The target is a DUF5133 domain-containing protein from Streptomyces, possibly a single domain of it, and the binder is a nanobody of 124 residues.

Target sequence: MLLPDRNTVERLLRHYRTQEQSVLDGPCDLSVRRRFEDTAYTLCVLMGVRSTAEALVAAERYVATRASL

Starting nanobody: QVQLVESGGGLVQAGGSLKVSCAASGRTISNYTLAWFRQAPGKEREFVSGIRPGGSTLYADSVKGRFTISRDNTKNTVSLQMDSLKPEDTAVYYCAALKVDYDDDDVEIPSLYWGQGTQVTVSS

Backbone model:
């Protein structure tokens, strides 16, 4: 199967949202900013898309689509 | 720890071809997803291509049909063959390796290991 593990994507999305909030709450150190960026780039790799914005959309859609079968 | 070193960058005419390679050391990367990203000056770093441990490949739409990613687990390398190059492909190309934990342990956040980059310049 070519599909990424759904639990891994869901975990990364949760971490992304937490990290995003830390960045939005004000100045943050460089290590926090870098981890935030790497979480987004990791989603790009998993979802196979060019930009972080596209990766977030694809990841959200992917985790929302349950395997009914 | 994984160390990644890119090579093969250079200057090429538009329409030409170039192959960049990435050698990993410190750990065997056969169970990693490997990827190429690129970054032009003043622009955001963007995903170019990836290859999973099982060999399945992913390509950004802008490079599909022109670029081919491959891996050699015996040599611990990943390569990107770039054909039909355009000036817009000019960038520093970065190798990346993704360590993903599959055993449902949520203690570690997956992250990318990065190389230092290799410059690819496509002149018109």

The site is mostly helical, taking in target T8 to H15 and D38 to L46, with loops around target L2 and G48 to R50. The nanobody meets it with framework residues as well as its CDR loops. Numbering is sequential along each chain, and residues belong to the binder unless marked as the target's.

All structures and binding effects here are computed, and none is measured. Each candidate is built from and compared with the best design so far, called the reference.

Problem: Are L58N and V107D together predicted to be gain-of-affinity replacements?

Solution: Yes, predicted affinity improves. In CDR2, L58 rests against target G48, whereas N58 hydrogen-bonds to the backbone of target V45, a natural job for an amide. In CDR3, D107 only grazes target H15, where valine has no stable contact. The new bond may explain the gain, but neither change is tested alone. Both enter the reference.

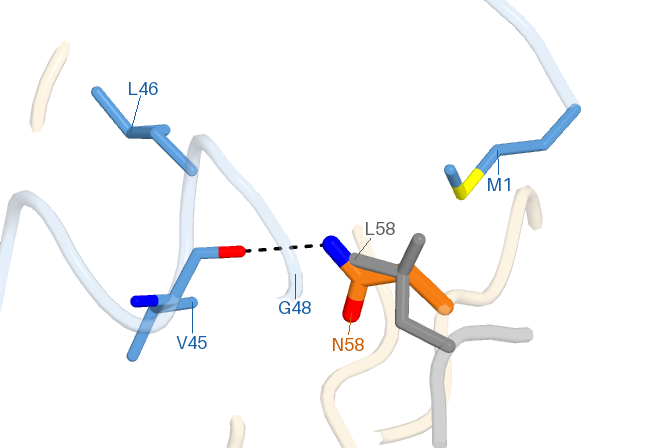
L58N near target V45, L46 and G48, with the old side chain gray, the new one orange and target residues blue. Dashes in these pictures mark polar contacts in a single prediction; the description keeps to bonds found in a majority of the models.

Problem: True or false: T33N with L112V would boost predicted affinity.

Solution: False; it falls sharply. Position 33 in CDR1 stays marginal, while position 112 in CDR3 trades packing on target D38 for target T42 and V45. Framework E46 and F47 lose contacts with target R50, suggesting a wider disturbance. The reference stands.

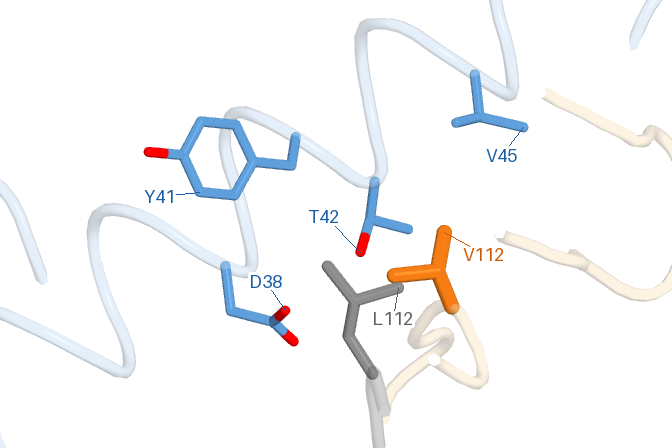
L112V beside target D38, Y41, T42 and V45.

Problem: Explain whether L112K gains or loses modelled affinity compared with the reference.

Solution: It loses a great deal and is dropped. Lysine might seem a good partner for acidic target D38, but it merely packs there as leucine does, and framework F37 loses target C44. A charge may be costly here, though the contacts hardly explain so large a fall.

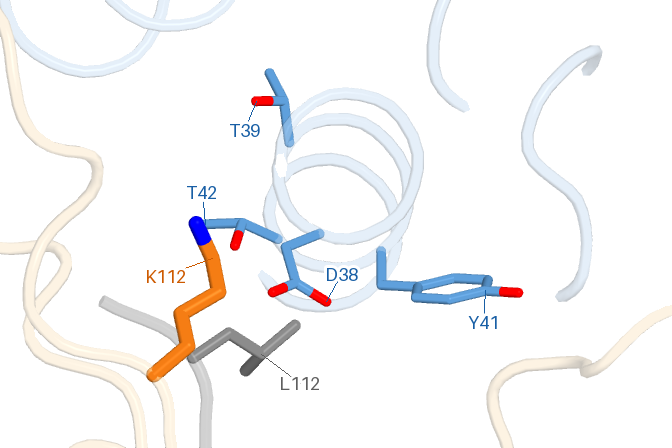
L112K beside target D38, T39, Y41 and T42.

Problem: Would D101N with D103W be expected to raise or lower binding?

Solution: Neither; binding likely stays about the same. These CDR3 replacements give up hydrogen bonds to target T8 and R11, while W103 lays its ring on target T8 and L12. New packing may offset the lost bonds. Neither is kept.

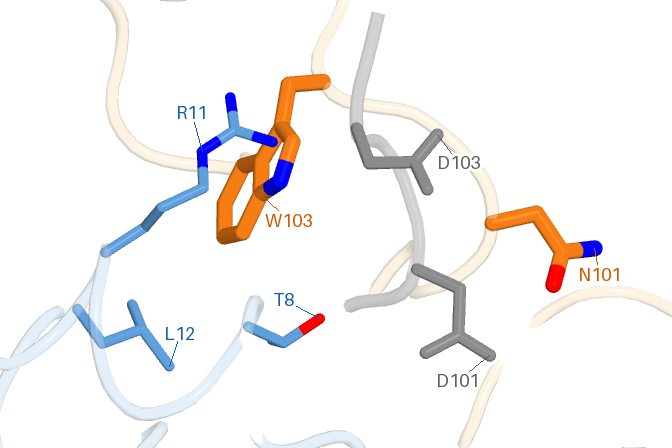
D101N and D103W near target T8, R11 and L12, with the old binder laid onto the new pose.

Problem: Classify the predicted effect of D105Y with D106T as affinity-enhancing, affinity-reducing or neutral.

Solution: Affinity-reducing. In CDR3, D106 forms a salt bridge with target R14 and D105 brushes target R11, but neither successor holds a contact. Removing acids near these arginines plausibly hurts, even though D104 picks up a salt bridge with target R11. The reference is unchanged.

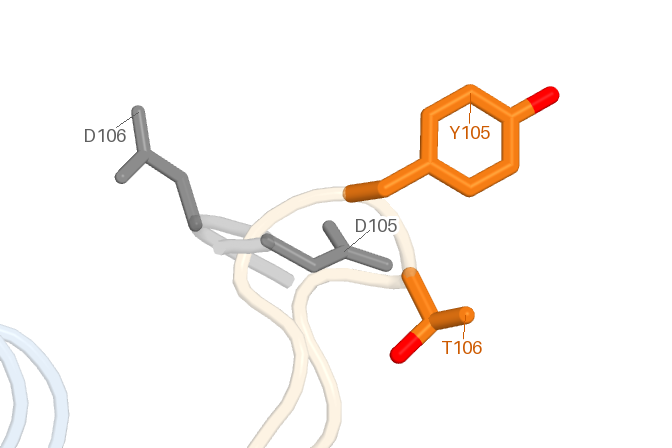
D105Y and D106T, with the old binder laid onto the new pose and no target residue close enough to draw.

Problem: Is L112D a gain-of-affinity replacement in the prediction?

Solution: No, predicted affinity drops steeply, and the candidate is rejected. No reliable binding pose emerges, so its contacts cannot be read. Aspartate may be repelled by target D38, but since lysine also fares badly, the broader inference is that this spot favors leucine's uncharged bulk.

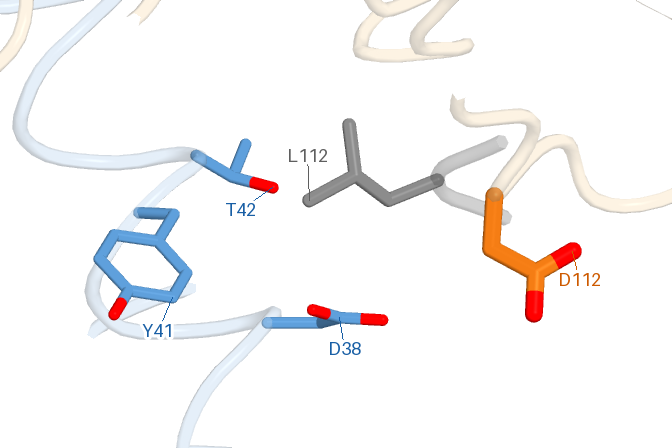
L112D near target D38, Y41 and T42, with the variant laid onto the earlier design's pose.

Problem: True or false: Y59R would boost computed affinity.

Solution: True, it goes up, and R59 joins the reference. Both side chains at this CDR2 position only skim target G48, so direct contact does not explain the gain. The effect may be indirect, as framework A60 now packs on target R50 and I109 in CDR3 on target R35.

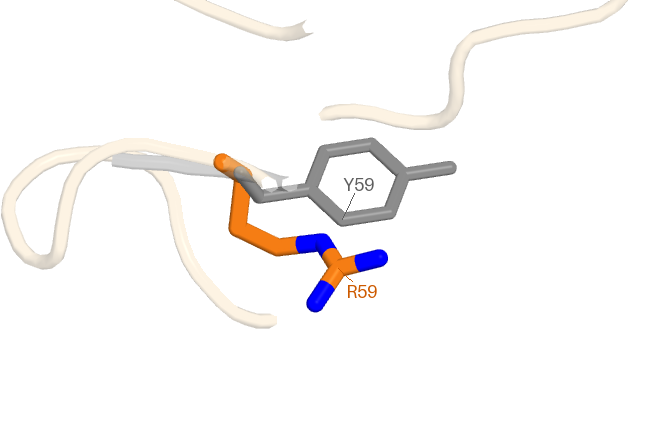
Y59R, with no target residue close enough to draw.

Problem: Explain whether P110Y gains or loses predicted affinity.

Solution: Neither; it is roughly conserved. In CDR3, P110 lies on target L12, and the larger tyrosine reaches target T8 too. E108 gains a salt bridge with target R11, but R52, L98 and I109 lose packing on target P4, V45 and R35, respectively. The changes seem to cancel, and the reference keeps proline.

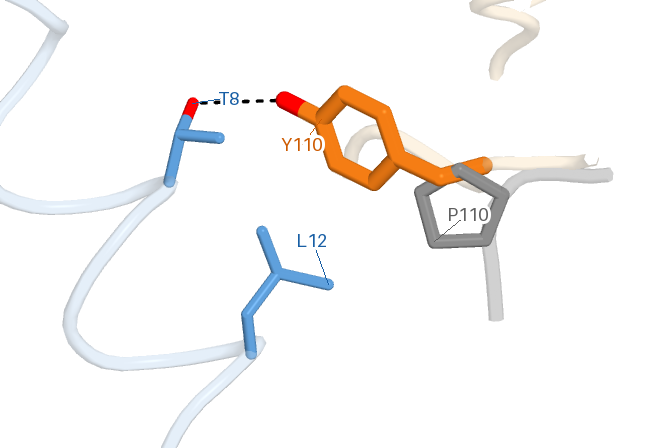
P110Y beside target T8 and L12.

Problem: Relative to the reference, would V100I be expected to raise or lower binding?

Solution: Neither, most likely. The extra carbon turns glancing CDR3 contacts into packing on target T8 and L46, while R52 loses target P4. The closer fit brings no clear benefit, so valine stays.

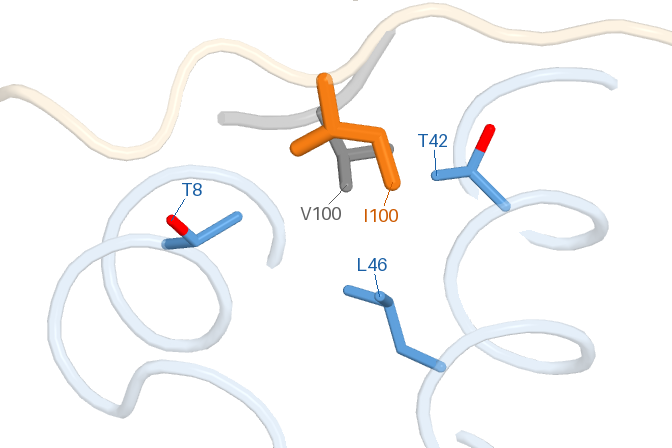
V100I beside target T8, T42 and L46.

Problem: Classify S56R with N58L as enhancing, reducing or neutral for modelled affinity.

Solution: Reducing, so both are discarded. In CDR2, R56 gains packing on target L2, but leucine cannot make the side-chain hydrogen bond from N58 to the target V45 backbone. This fits a useful role for asparagine, although R56 may share the blame.

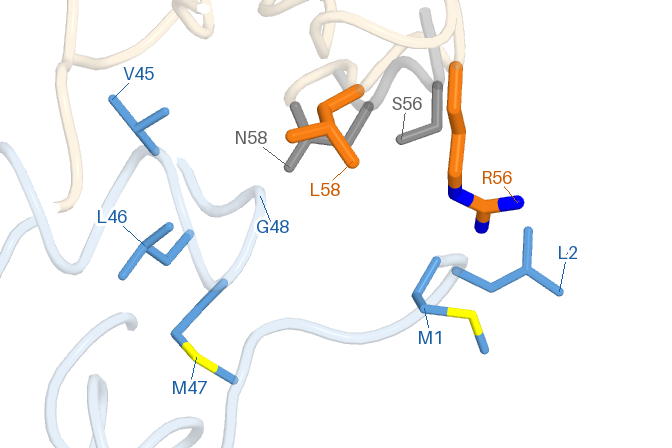
S56R and N58L near target L2, V45 and G48.

Problem: Are V100I and P110Y together predicted to be gain-of-affinity replacements?

Solution: Yes, predicted affinity improves, although each is neutral alone. I100 packs on target T8. Y110 keeps proline's contact with target L12 and now also lies against target R35, D38, T39 and T42, hydrogen-bonding to target R35 and T39. The backbones of D101 and D103 bond to target R11. Isoleucine may help the loop settle where tyrosine can use both ring and hydroxyl. The pair enters the reference.

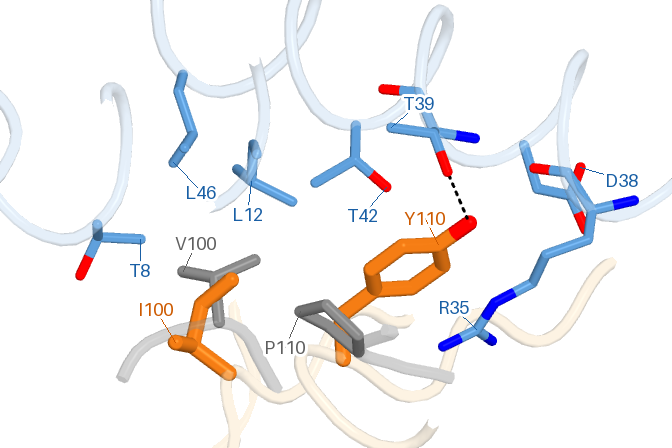
V100I and P110Y among target T8, L12, R35, D38, T39 and T42.

Problem: True or false: I100R would boost predicted affinity.

Solution: False; it goes down. Arginine loses the packing on target T8, and the bonds from D101 and D103 to target R11 disappear. A compact nonpolar side chain probably seats this loop better than a long charged one. I100 stays.

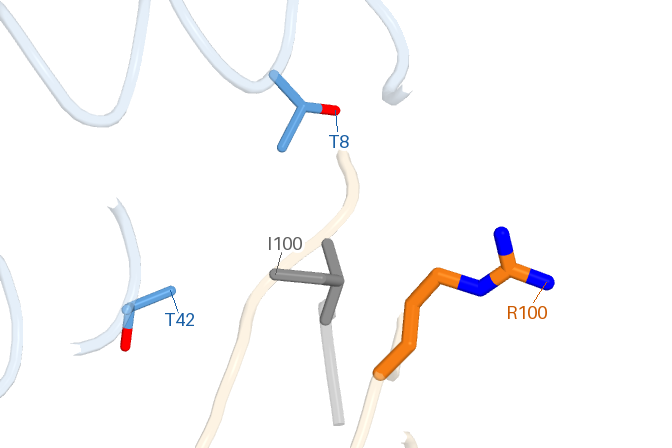
I100R near target T8 and T42.

Problem: Explain whether N58I with Y110R gains or loses computed affinity.

Solution: It loses heavily and is set aside. I58 lacks the hydrogen bond to target V45, and R110 retains none of tyrosine's contacts, perhaps partly because target R35 carries the same charge. With both positions changed, the loss cannot be divided between them.

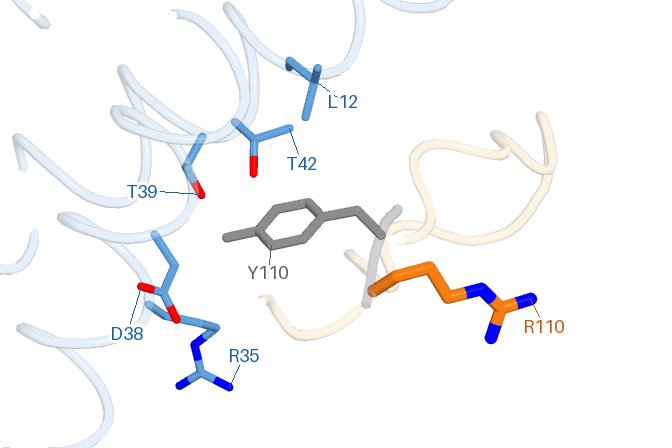
Y110R near target L12, R35, D38, T39 and T42.

Problem: Would Y110E with L112V be expected to raise or lower binding?

Solution: Lower it, most likely. E110 hydrogen-bonds to target H15 and Q19 but abandons the surface that tyrosine covers. V112 still packs on target D38 and adds a backbone bond to it. The new polar contacts apparently cannot make up for the smaller side chains, and neither replacement is kept.

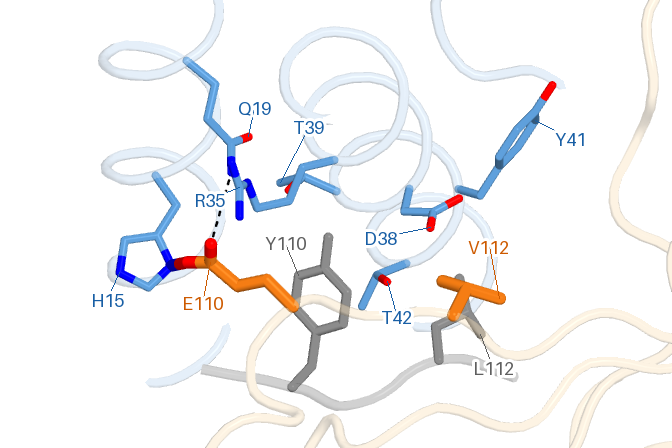
Y110E and L112V near target H15, Q19, R35, D38 and T42.

Problem: Classify the predicted effect of Y102S as affinity-enhancing, affinity-reducing or neutral.

Solution: Neutral. This CDR3 tyrosine only brushes target T8 and R11, so losing its ring probably removes little. The reference stands.

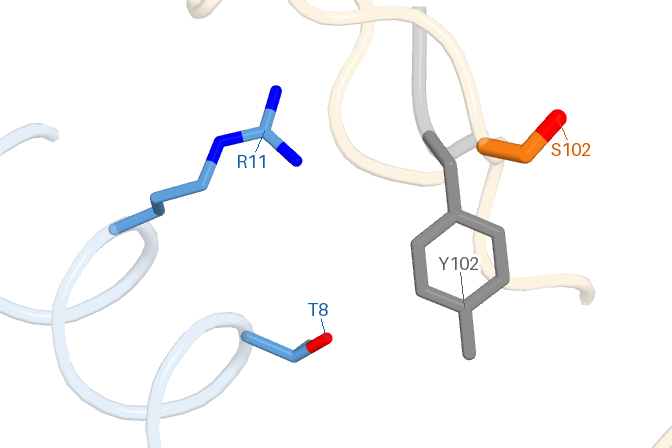
Y102S near target T8 and R11.

Problem: Is D107G a gain-of-affinity replacement in the model?

Solution: No, modelled affinity is about unchanged, and D107 stays. Glycine gives up only faint contacts with target H15 and R35. This hints that N58 matters more in the first candidate, though the surrounding loop has since changed.

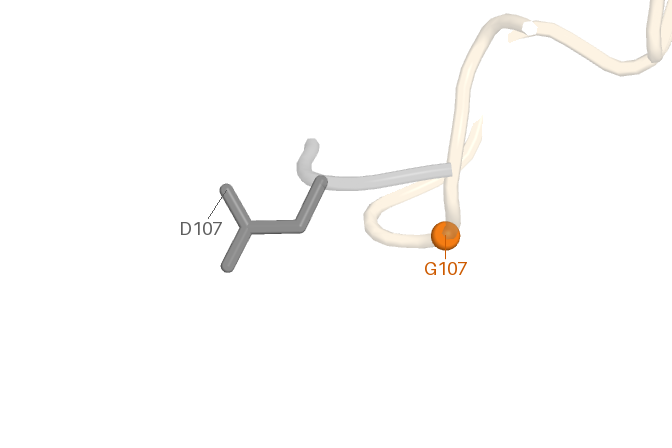
D107G, with the old binder laid onto the new pose and no target residue close enough to draw.

Problem: True or false: I109L would boost predicted affinity.

Solution: False; it stays level. Both isomers pack on target R11, L12 and H15, suggesting that this CDR3 position tolerates either branching pattern. I109 remains.

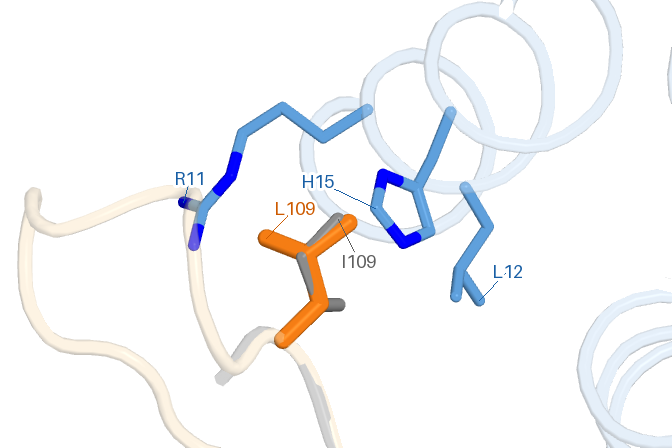
I109L beside target R11, L12 and H15.

Problem: Explain whether D106P gains or loses modelled affinity.

Solution: Neither; it is about conserved. In this reference D106 packs on target H15 and bonds to it through the backbone, while proline only grazes it. Those contacts seem dispensable, which cautions against blaming position 106 alone for the loss with D105Y and D106T. The reference holds.

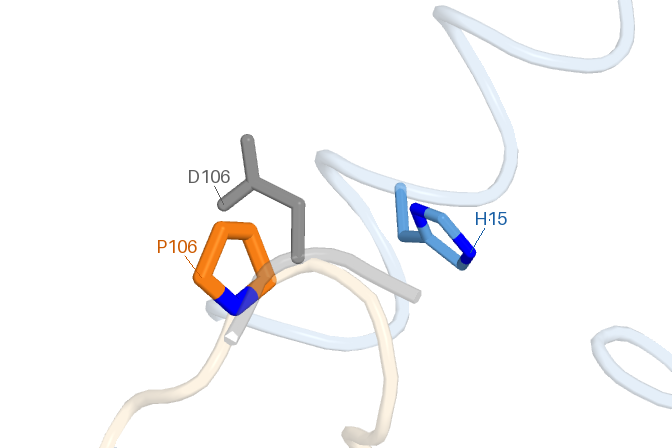
D106P beside target H15.

Problem: Would R52L with L98T be expected to raise or lower binding?

Solution: Lower it, most likely. In CDR2, L52 still packs on target L2 but lacks arginine's hydrogen bond to that residue's backbone. In CDR3, the smaller, polar T98 loses leucine's hold on target T42 and V45. Either loss could be responsible, and both replacements are dropped.

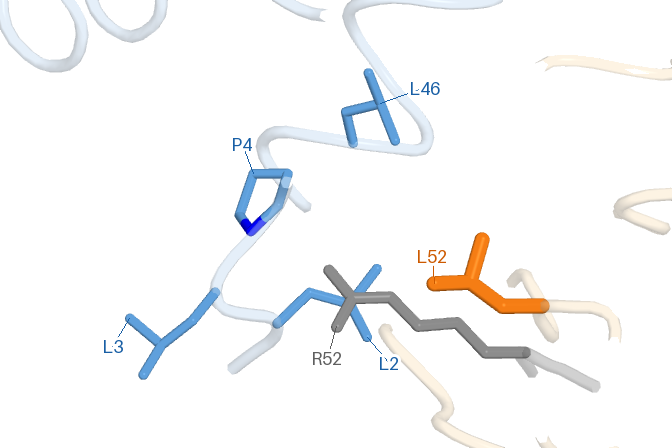
R52L near target L2, L3, P4 and L46.

The best design carries L58N, Y59R, V100I, V107D and P110Y. It is predicted to bind far better than the start, with a confidently modelled interface.

Final nanobody: QVQLVESGGGLVQAGGSLKVSCAASGRTISNYTLAWFRQAPGKEREFVSGIRPGGSTNRADSVKGRFTISRDNTKNTVSLQMDSLKPEDTAVYYCAALKIDYDDDDDEIYSLYWGQGTQVTVSS

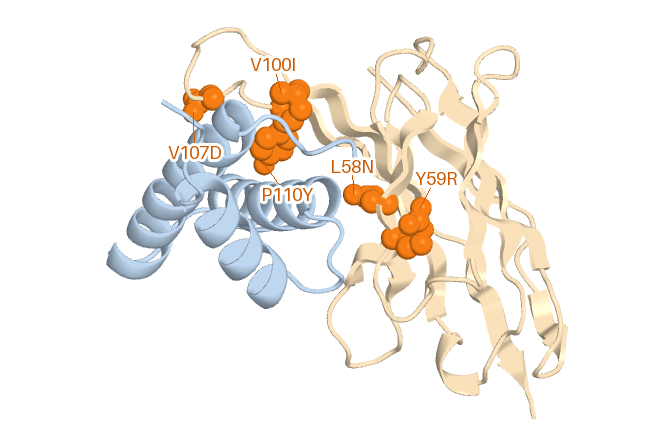
The final complex, with the target pale blue, the binder pale orange and side chains that differ from the start as orange spheres.

The predictions favor a binder that covers target Y41, C44 and V45 with aromatic framework residues (F37, F47 and W114, untested here) and nonpolar L98. They favor side chains that can hydrogen-bond to exposed target backbone, N58 at target V45 and R52 at target L2, though both are only changed in pairs. R59 helps without a clear contact of its own. In CDR3, the preferred arrangement is nonpolar I100 on target T8 together with aromatic Y110 along target R35 to T42, isoleucine or leucine at 109, and leucine at 112 against target D38.

Positions 102, 106 and 107 each tolerate the single replacement tried. The predictions argue against either charge at 112 and arginine at 100 and, less directly, against charged residues at 110, valine at 112, nonpolar residues at 58 and removing the acids at 105 and 106 together.